Antibody substitutions and their predicted effects on binding to an alpha/beta hydrolase

The target is an alpha/beta hydrolase with this sequence: MWKLICFRQRLKRANTPEFLGYWFFCLNVLEGLTMNAIIFHGSAPHATANKFWYQNISNSLINHGISSIVVNLPQLDQEPLTDTLEKINKMDLEFTKDTILIGHSAGTNIIFALLEQHLETPVRAVYLIAGYSQPNGMKHTTLKESYDWTTIKNNAKEFFILNSFNDPFKCDEKQGKVLFDHLGGTLILRNDGHFMQKHQPLLLTLLNQY

The starting antibody Fv, numbered sequentially along each chain, is: VH: QVQLQESGPGLVKPSETLSLTCTVSGFSINNHFWHWVRQAPGKGLEWLGVIVASGYTLYNTPFTSRLTISVDTSKNQFSLKLSSVTAADTAVYYCARHRTGDLDHWGQGTLVTVSS VL: EIVLTQSPDFQSVTPKEKVTITCRASQSVDDSLHWYQQKPDQSPKLLIKSASTLQRGIPSRFSGSGSGTDFTLTINSLEAEDAATYYCQQSGSSTTTFGQGTKLEIK

The two are predicted to dock like this:
């Protein structure tokens, strides 16, 4: 099976200001359009699918041949987890071996709850951005007292865990370490606060591997 | 519910360009990929091509020189142009939504007849 | 190009019988094989995706199996309303294809 590989060629001339001429060459790697991505936003007051980086990453995935949706949960910070999960289970979401799940903050807790269910097959990958699973002294509508980490781990082929030392909501390196100890995969530690910037170049770089 | 509806002329003269539009309702065209499929009278389904909202397209090999699929995100529509048509292009033309490889929603189909 | 060959092309069947339709791919498509029903003058309707996942609203008498190159659609107790043409479709590559179709008629 062949994968479409695209690369960028920079053009330079010795006696002029640097001119960046880009030419995308896509090697003919034929791969089925079977991948989808599902993004779960955080619960910052009045957070919705249109905040921060969510739509920018979703659009980049679509431009890379991966269908993508940001799940809009405007009541995430107000409703009990069971009500939120009931709403999600009524949505027409697709979970397959080619699915990528991306969660931000409280959205990572939604992913854990979904992955505790029995899936027909593990999803392709899970990206946990500013994720957490331990109490931090604040009230959380999505945080469970415990998780079935064995089931969660077995329901995804790969985990990427991104946390920041300077996360102002305590979704910091200690939380990332707890997640890594349970799930394995890749842990990346940053000084990017709570990952609320509109552009997420590291996340995009990781997602470009597909 | 996602609904798809094809529209366009039902009769096209030989050598001219067949042009159809699919209007999508109930979902943003940006979130999925979109196919054109046709079926000649009494024949099976023939895949024509797929487009994403960014304008990236893949065409079935016999059609690469004659087929253009385009998208208008502001109207939530995508379109088909097939140039230099012959009687062999007479068919029912369907638009369909790509889920994860499967085509889970189809338009009603529109018959296009190529005749003098 | 991945060629899908269905068998049989045509079958006349009695209600309540079990019906089996096969689809063979010229190269592996893993589980990226989907089944459609098309009644006369209607659009195709997705029955089963990814070899075996029954779609919402489709009767449980329909089932799918297989992987790689050999796939089967089964109708466990045929109903008169199942008279239709059935197509398989592969999405194992970005250039999808359909089988030639299997027409079922009620005797």
């Amino acid at each position: 099976m062949w994968k479409l590989i695209c690369f960028r060629q920079r053009l330079k001339r010795a006696n002029t200001p640097e001119f960046l001429g880009y030419w995308f060459f896509c090697l003919n790697v034929l791969e089925g359009l079977t991948m989808n991505a599902i993004i779960f936003h955080g619960s910052a007051p009045h957070a919705t699918a249109n905040k921060f980086w969510y739509q920018n990453i979703s659009n980049s995935l679509i431009n890379h041949g991966i269908s993508s949706i940001v799940v809009n949960l405007p009541q995430l910070d107000q409703e009990p987890l069971t009500d939120t999960l009931e709403k999600i289970n009524k949505m027409d979401l697709e979970f397959t071996k080619d699915t990528i799940l991306i969660g931000h903050s409280a959205g990572t807790n939604i992913i854990f709850a979904l992955l505790e269910q029995h899936l027909e097959t593990p999803v392709r990958a899970v990206y946990l951005i500013a994720g957490y699973s331990q109490p931090n002294g604040m009230k959380h509508t999505t945080l469970k007292e415990s998780y079935d980490w064995t089931t969660i781990k077995n329901n995804a082929k790969e985990f990427f865990i991104l946390n920041s030392f300077n996360d102002p909501f305590k979704c910091d390196e200690k939380q990332g370490k707890v997640l890594f100890d349970h799930l394995g995969g890749t842990l990346i530690l940053r000084n990017d606060g709570h990952f609320m910037q509109k552009h997420q170049p590291l996340l995009l770089t990781l997602l470009n591997q597909y | 519910q996602v609904q798809l509806q094809e529209s366009g002329p039902g009769l096209v003269k030989p050598s001219e360009t067949l042009s159809l539009t699919c209007t999508v309702s109930g979902f943003s065209i940006n979130n999925h990929f979109w196919h054109w499929v046709r079926q000649a009278p009494g024949k099976g389904l023939e895949w024509l091509g797929v487009i994403v909202a960014s304008g990236y397209t893949l065409y079935n090999t016999p059609f690469t020189s004659r087929l253009t699929i385009s998208v208008d995100t502001s109207k939530n529509q995508f379109s088909l142009k097939l140039s230099s048509v012959t009687a062999a292009d007479t068919a029912v033309y369907y638009c369909a939504r790509h889920r994860t490889g499967d085509l889970d929603h189809w338009g009603q189909g529109t018959l296009v007849t190529v005749s003098s | 190009e991945i060629v899908l060959t269905q068998s049989p092309d045509f079958q006349s069947v009695t209600p309540k019988e079990k019906v089996t339709i096969t689809c063979r791919a010229s190269q592996s498509v893993d589980d990226s094989l989907h089944w459609y029903q098309q009644k006369p003058d209607q659009s195709p309707k997705l029955l089963i995706k990814s070899a075996s996942t029954l779609q919402r609203g489709i009767p449980s008498r329909f089932s799918g199996s297989g992987s790689g190159t050999d796939f089967t659609l089964t109708i466990n107790s045929l109903e008169a309303e199942d008279a239709a043409t059935y197509y398989c479709q592969q999405s194992g590559s970005s250039t999808t294809t359909f089988g030639q179709g299997t027409k079922l008629e009620i005797k």

All structures and binding effects here are model predictions, and experiments might show something different.

The predicted verdict on heavy p.Thr57Asp is reduced binding compared with the starting design. Thr57, in CDR-H2, has no steady contact with the target. Aspartate adds a negative charge there, but the variant cannot be placed reliably on the target, so the contacts do not explain the loss. The starting design remains the current lead.

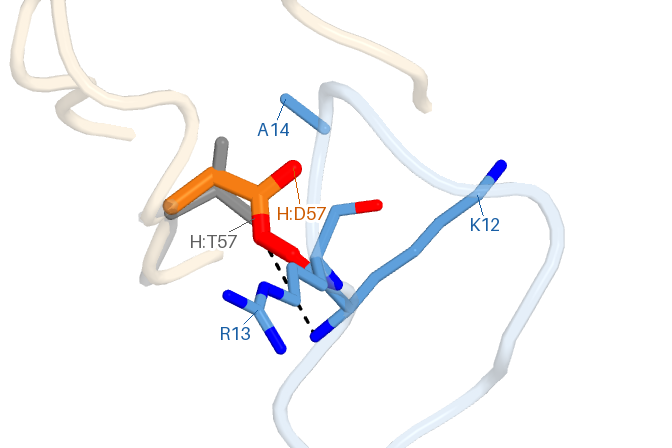
Heavy p.Thr57Asp near target Lys12, Arg13 and Ala14, with the old binder laid onto the new pose, the old side chain gray, the new one orange and target residues blue. Only one of the repeated predictions is pictured each time, with dashes for its possible hydrogen bonds; some don't hold up in repeat predictions, and the text doesn't count them.

Following heavy p.Gly101Met and p.Asp104Thr, both in CDR-H3, the antibody is expected to bind less tightly. Gly101 grazes target Leu33, while Asp104 sits near the like charge of target Asp92. Removing that repulsion could help in principle, but methionine adds bulk and restricts a backbone that glycine leaves flexible. The variant has no dependable pose, and neither substitution can be blamed alone.

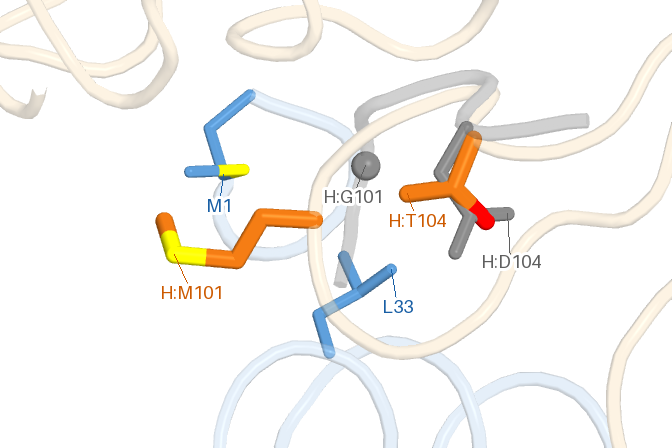
Heavy p.Gly101Met and p.Asp104Thr with target Met1 and Leu33, the old binder overlaid on the new pose.

Introducing heavy p.His98Gln and light p.Ser94Gly lowers predicted affinity. His98 in CDR-H3 and Ser94 in CDR-L3 both rest against target Leu33, and the histidine also hydrogen-bonds to its backbone. The new contacts are uncertain, but losing a ring and a small side chain together may loosen the fit around this leucine.

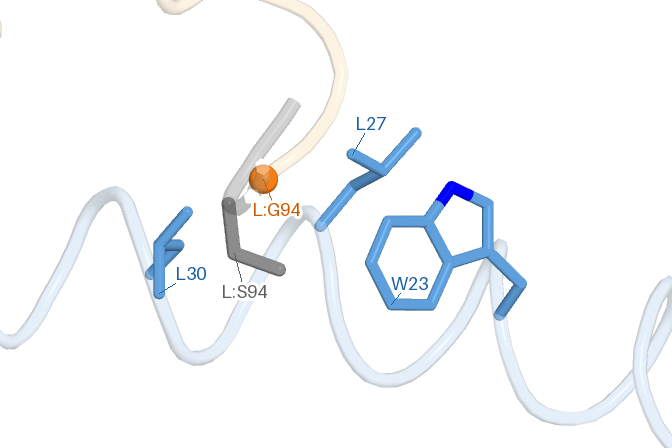
Light p.Ser94Gly with target Trp23, Leu27 and Leu30, the old binder overlaid on the new pose.

In summary, light p.Gly92Gln is a predicted setback. Gly92, in CDR-L3, brushes target Glu31 and Gly32, whereas the glutamine variant settles into no clear position. The loop may need glycine's small size or its freedom to adopt unusual backbone angles.

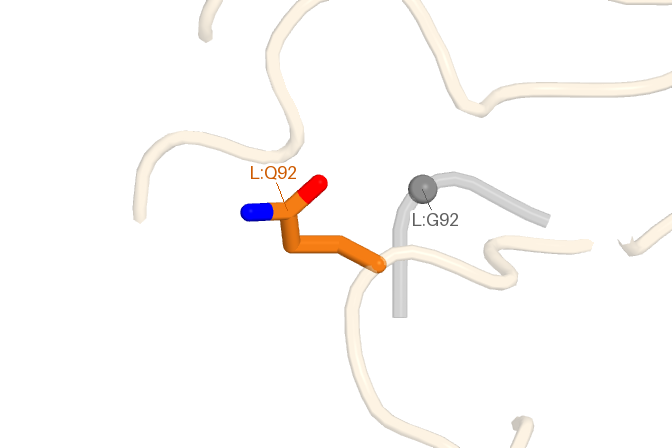
Light p.Gly92Gln, with no target residue near enough to draw.

Heavy p.His98Ser with light p.Gly92Asn appears detrimental to modelled binding. Serine removes the ring that lies against target Leu33, and asparagine adds a side chain where glycine skims target Glu31 and Gly32. Either could contribute, and the complex is too uncertain to show what replaces those contacts.

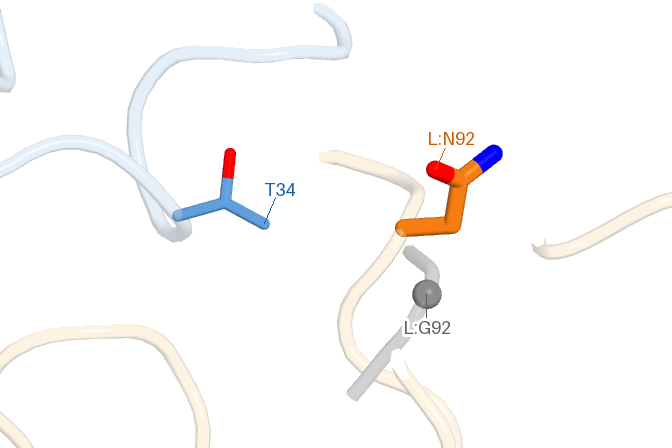
Light p.Gly92Asn with target Thr34.

Heavy p.Val52Arg seems to diminish predicted affinity. Val52, in CDR-H2, makes glancing contact with target Ile62. No trustworthy arrangement emerges for arginine, but a long, charged side chain is plausibly a poor replacement for a compact, nonpolar one beside an isoleucine.

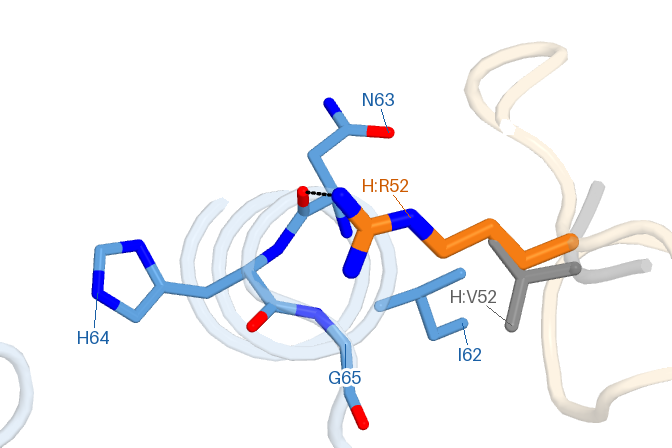
Heavy p.Val52Arg with target Ile62, Asn63, His64 and Gly65.

The computed verdict on heavy p.His98Phe is reduced binding. Phenylalanine keeps an aromatic ring but lacks the nitrogens that let histidine hydrogen-bond to the backbone of target Leu33. Although the new pose is unresolved, this single substitution suggests that a ring alone cannot stand in for histidine in the current lead.

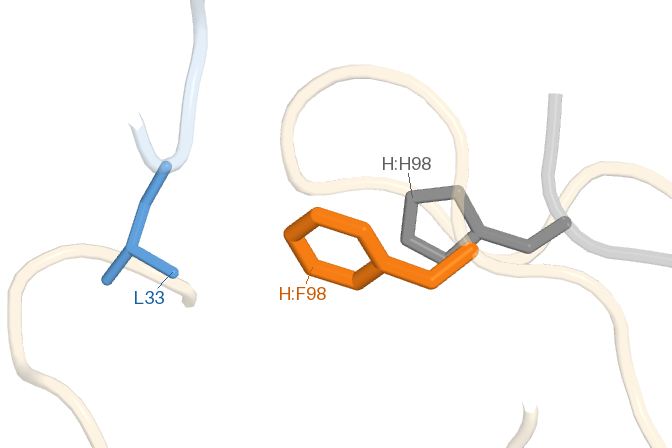
Heavy p.His98Phe with target Leu33.

Following light p.Gly92Tyr, the antibody is predicted to bind less tightly. A large ring replaces the glycine beside target Glu31 and Gly32, and the complex becomes poorly defined. Glutamine, asparagine and tyrosine have each appeared here in a weaker variant, consistent with a need for glycine, though asparagine came with another substitution. The starting design is still the current lead.

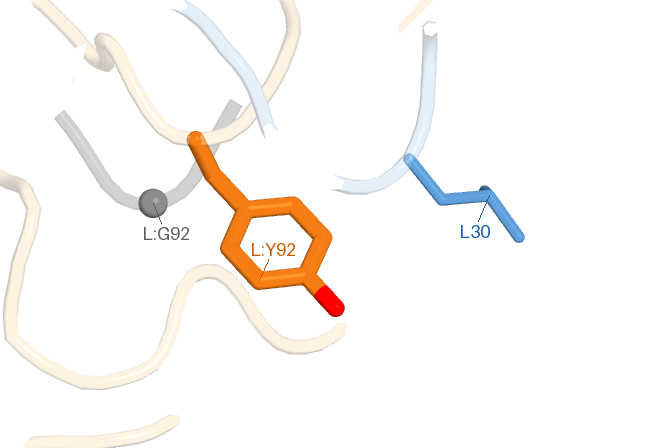
Light p.Gly92Tyr with target Leu30.

Introducing heavy p.Thr57Asp and light p.Ser91Thr greatly raises predicted affinity, and this variant becomes the current lead. The antibody shifts on the target. Heavy Asp57 makes a backbone hydrogen bond with target Tyr22, where threonine had no steady partner. In CDR-L3, Ser91 skimmed target Gly32 and Thr34, while Thr91 skims only Gly32.

Elsewhere, heavy Phe27 now lies against target Ile69, and heavy His32 hydrogen-bonds to target Ser67. Heavy Phe33 trades target Leu33 for the aromatic Phe25, and heavy His98 loses its hold on that leucine. Because p.Thr57Asp alone is unfavorable, Thr91 matters in this pairing, perhaps because its branched side chain adjusts the loop to suit the new pose. Whether it would help alone is untested.

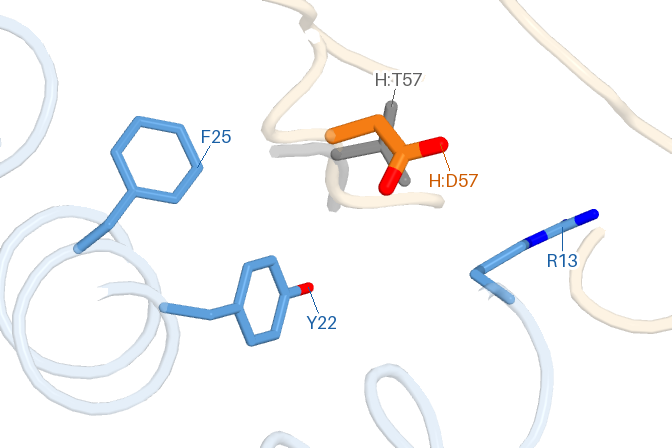
Heavy p.Thr57Asp with target Arg13, Tyr22 and Phe25, the old binder overlaid on the new pose.

Heavy p.Tyr56Leu with heavy p.Thr100Gly amounts to a predicted setback. Tyr56, in CDR-H2, lies across target Gly21, Tyr22, Phe25 and Asn63 and hydrogen-bonds to the Tyr22 backbone. Leucine keeps most of the packing but loses that bond and the Gly21 contact. Thr100, in CDR-H3, fits against target Thr34 and Asn36 and hydrogen-bonds to target Glu94, while glycine only grazes target Leu33, Thr34 and Asn36. Heavy Phe33 and His98 regain their contacts with target Leu33, apparently too little to compensate.

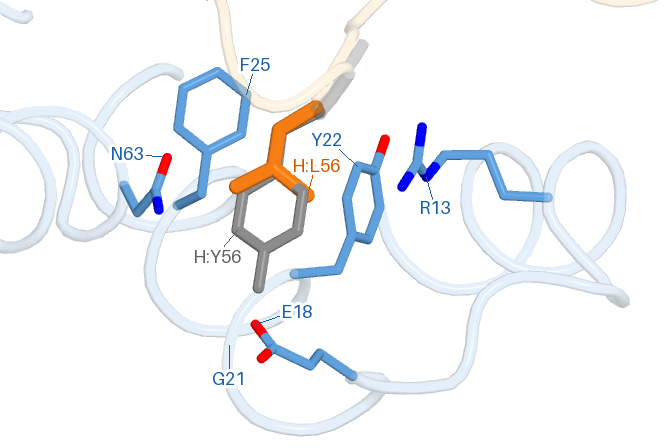
Heavy p.Tyr56Leu with target Arg13, Glu18, Gly21, Tyr22, Phe25 and Asn63.

Heavy p.His32Ala with heavy p.His105Arg appears beneficial to modelled binding, and both join the current lead. In CDR-H1, Ala32 gives up histidine's hydrogen bond to target Ser67 and just reaches target Ile62. In CDR-H3, His105 had no steady partner, but Arg105 forms a salt bridge with target Asp92. Heavy Thr100 also gains packing against target Glu94, while heavy Phe27 leaves target Ile69. A long, positive side chain suits this acidic target loop and may explain the gain, although neither substitution is tested separately.

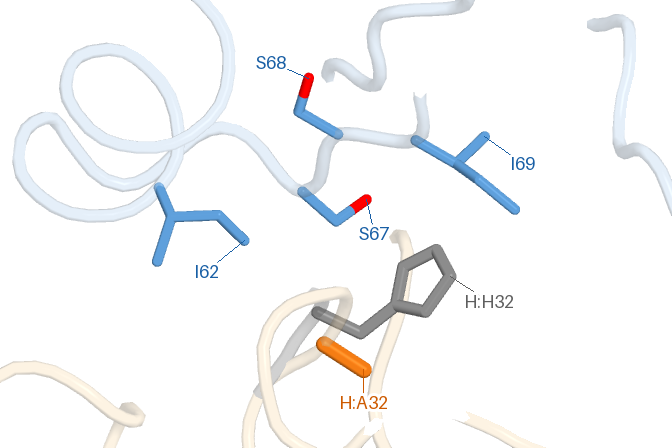
Heavy p.His32Ala with target Ile62, Ser67, Ser68 and Ile69.

Heavy p.Thr100Ile with light p.Ser94Arg seems to diminish predicted affinity sharply. Isoleucine keeps threonine's branching but lacks a hydroxyl to offer target Glu94. Light Ser94 now shares a backbone-to-backbone hydrogen bond with target Leu30, a close approach that bulky arginine might disturb. Without a credible pose for the variant, both explanations remain inferences.

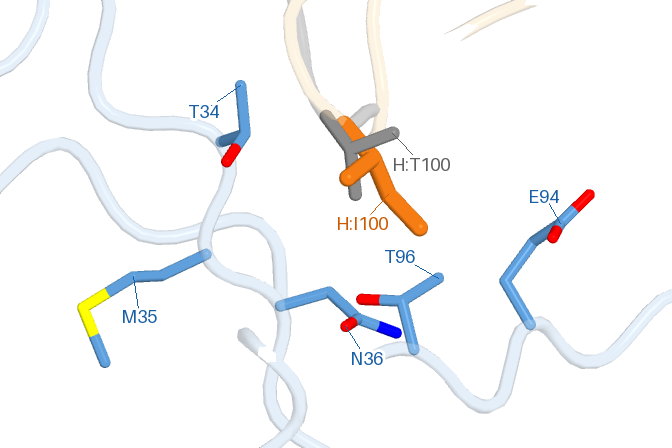
Heavy p.Thr100Ile with target Thr34, Met35, Asn36, Glu94 and Thr96.

The predicted verdict on heavy p.Ala32Val with heavy p.Arg97Tyr is greatly reduced binding. Arg97, in CDR-H3, forms a salt bridge with target Asp92 that neutral tyrosine cannot reproduce. Valine adds bulk where alanine lightly touches target Ile62. The lost charge is a plausible cause, but the variant's placement is uncertain and the effects cannot be separated.

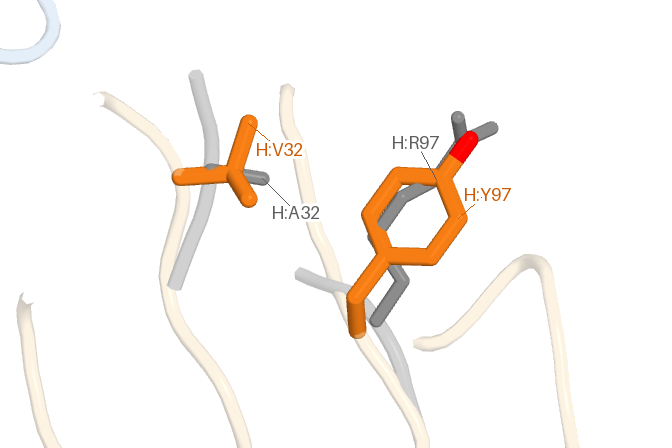
Heavy p.Ala32Val and p.Arg97Tyr, the old binder overlaid on the new pose, with no target residue near enough to draw.

Following heavy p.Phe33Trp and light p.Thr95Ala, the antibody is expected to bind far less tightly. Phe33, in CDR-H1, nestles among target Phe25, Gly65, Ile66 and Ser67, and Thr95, in CDR-L3, leans on target Leu30. The new contacts cannot be assigned. Tryptophan may overfill the first site, while alanine may leave a gap at the second.

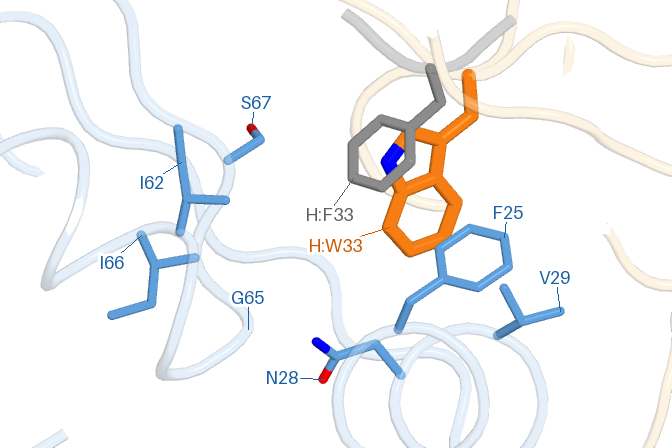
Heavy p.Phe33Trp with target Phe25, Asn28, Val29, Ile62, Gly65, Ile66 and Ser67.

Introducing heavy p.Asp57Thr and p.Thr100Leu lowers computed affinity steeply. In the current lead, Asp57 has a salt bridge with target Arg13 as well as its backbone bond with target Tyr22. Returning to threonine removes the charge, and leucine at heavy position 100 has no hydroxyl for target Glu94. Losing polar partners at separate sites could explain why no convincing complex emerges.

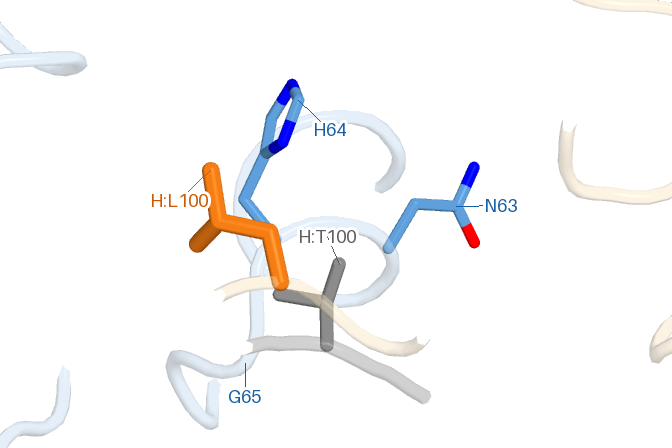
Heavy p.Thr100Leu with target Asn63, His64 and Gly65, the old binder overlaid on the new pose.

In summary, heavy p.Arg99His with heavy p.Thr100Leu is a large predicted setback. Arg99, in CDR-H3, forms salt bridges with target Asp92 and Glu94, plus backbone-mediated hydrogen bonds with target Ser67 and Asp92. Histidine is shorter and mostly neutral, so it probably cannot do the same, though the new geometry is unresolved. Every variant replacing heavy Thr100 fares worse, which suggests its hydroxyl is useful, but each also carries another substitution.

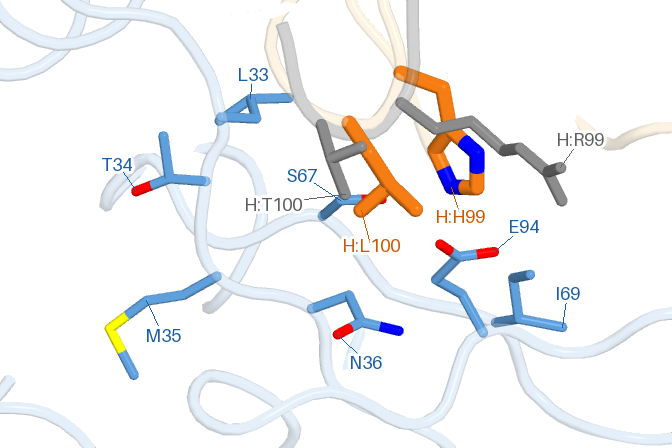
Heavy p.Arg99His and p.Thr100Leu with target Leu33, Thr34, Met35, Asn36, Ser67, Ile69 and Glu94.

Light p.Thr96Trp seems to enhance predicted affinity and is carried forward. Thr96, in CDR-L3, has no steady target contact, whereas tryptophan, with its longer reach and ring NH, hydrogen-bonds to the backbone of target Val29. Backbone-to-backbone bonds also form between light Thr91 and target Gly32 and between light Ser93 and target Leu30. Heavy Phe33 gains contact with target Ile62, while heavy Tyr56 loses its bond to target Tyr22. The larger residue may help seat the whole light-chain loop against the end of the target helix.

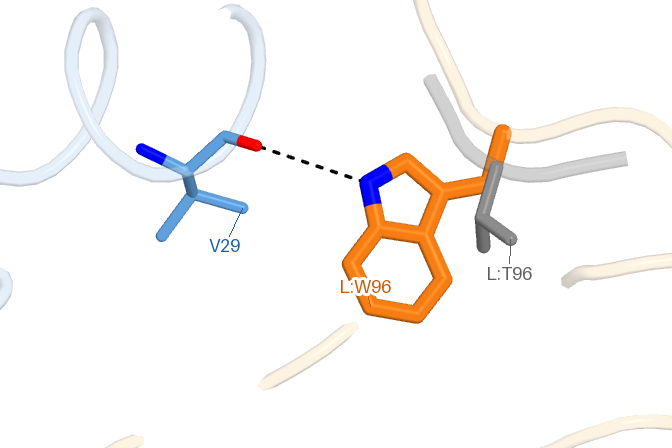
Light p.Thr96Trp with target Val29.

This variant is the best overall, with far better predicted binding than the starting design. It carries heavy p.His32Ala, p.Thr57Asp and p.His105Arg, and light p.Ser91Thr and p.Thr96Trp.

Its sequence is: VH: QVQLQESGPGLVKPSETLSLTCTVSGFSINNAFWHWVRQAPGKGLEWLGVIVASGYDLYNTPFTSRLTISVDTSKNQFSLKLSSVTAADTAVYYCARHRTGDLDRWGQGTLVTVSS VL: EIVLTQSPDFQSVTPKEKVTITCRASQSVDDSLHWYQQKPDQSPKLLIKSASTLQRGIPSRFSGSGSGTDFTLTINSLEAEDAATYYCQQTGSSTWTFGQGTKLEIK

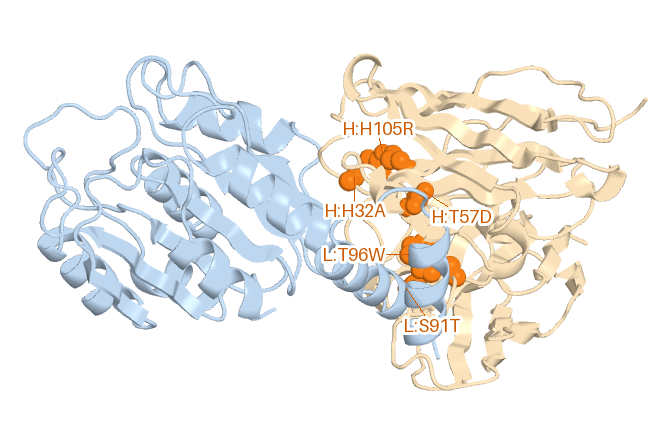
The final complex, with the target pale blue, the antibody pale orange and side chains that differ from the start as orange spheres.

Against this target, the predictions favor positive side chains facing the acidic loop at Asp92 and Glu94. Heavy Arg97, Arg99 and Arg105 and light Lys49 supply them, with the small hydroxyl-bearing heavy Thr100 alongside. Target Arg13 is met by the opposite charge in heavy Asp57, a residue favored only in variants that also have light Thr91.

They also favor well-fitted aromatic and nonpolar residues on the target helices: heavy Phe33 and Val52 against target Phe25 and Ile62, heavy Tyr56 against target Tyr22 and Phe25, and heavy Leu58 against target Cys26, Val29 and Leu30. Light Thr91, Ser93 and Trp96 engage the target backbone between Val29 and Gly32.

Single substitutions, all made in the starting design, argue against arginine at heavy position 52, phenylalanine at heavy position 98 and large side chains at light position 92. Paired substitutions argue, less specifically, against removing the CDR-H3 arginines, replacing heavy Thr100 with glycine or a nonpolar residue, and enlarging heavy Phe33.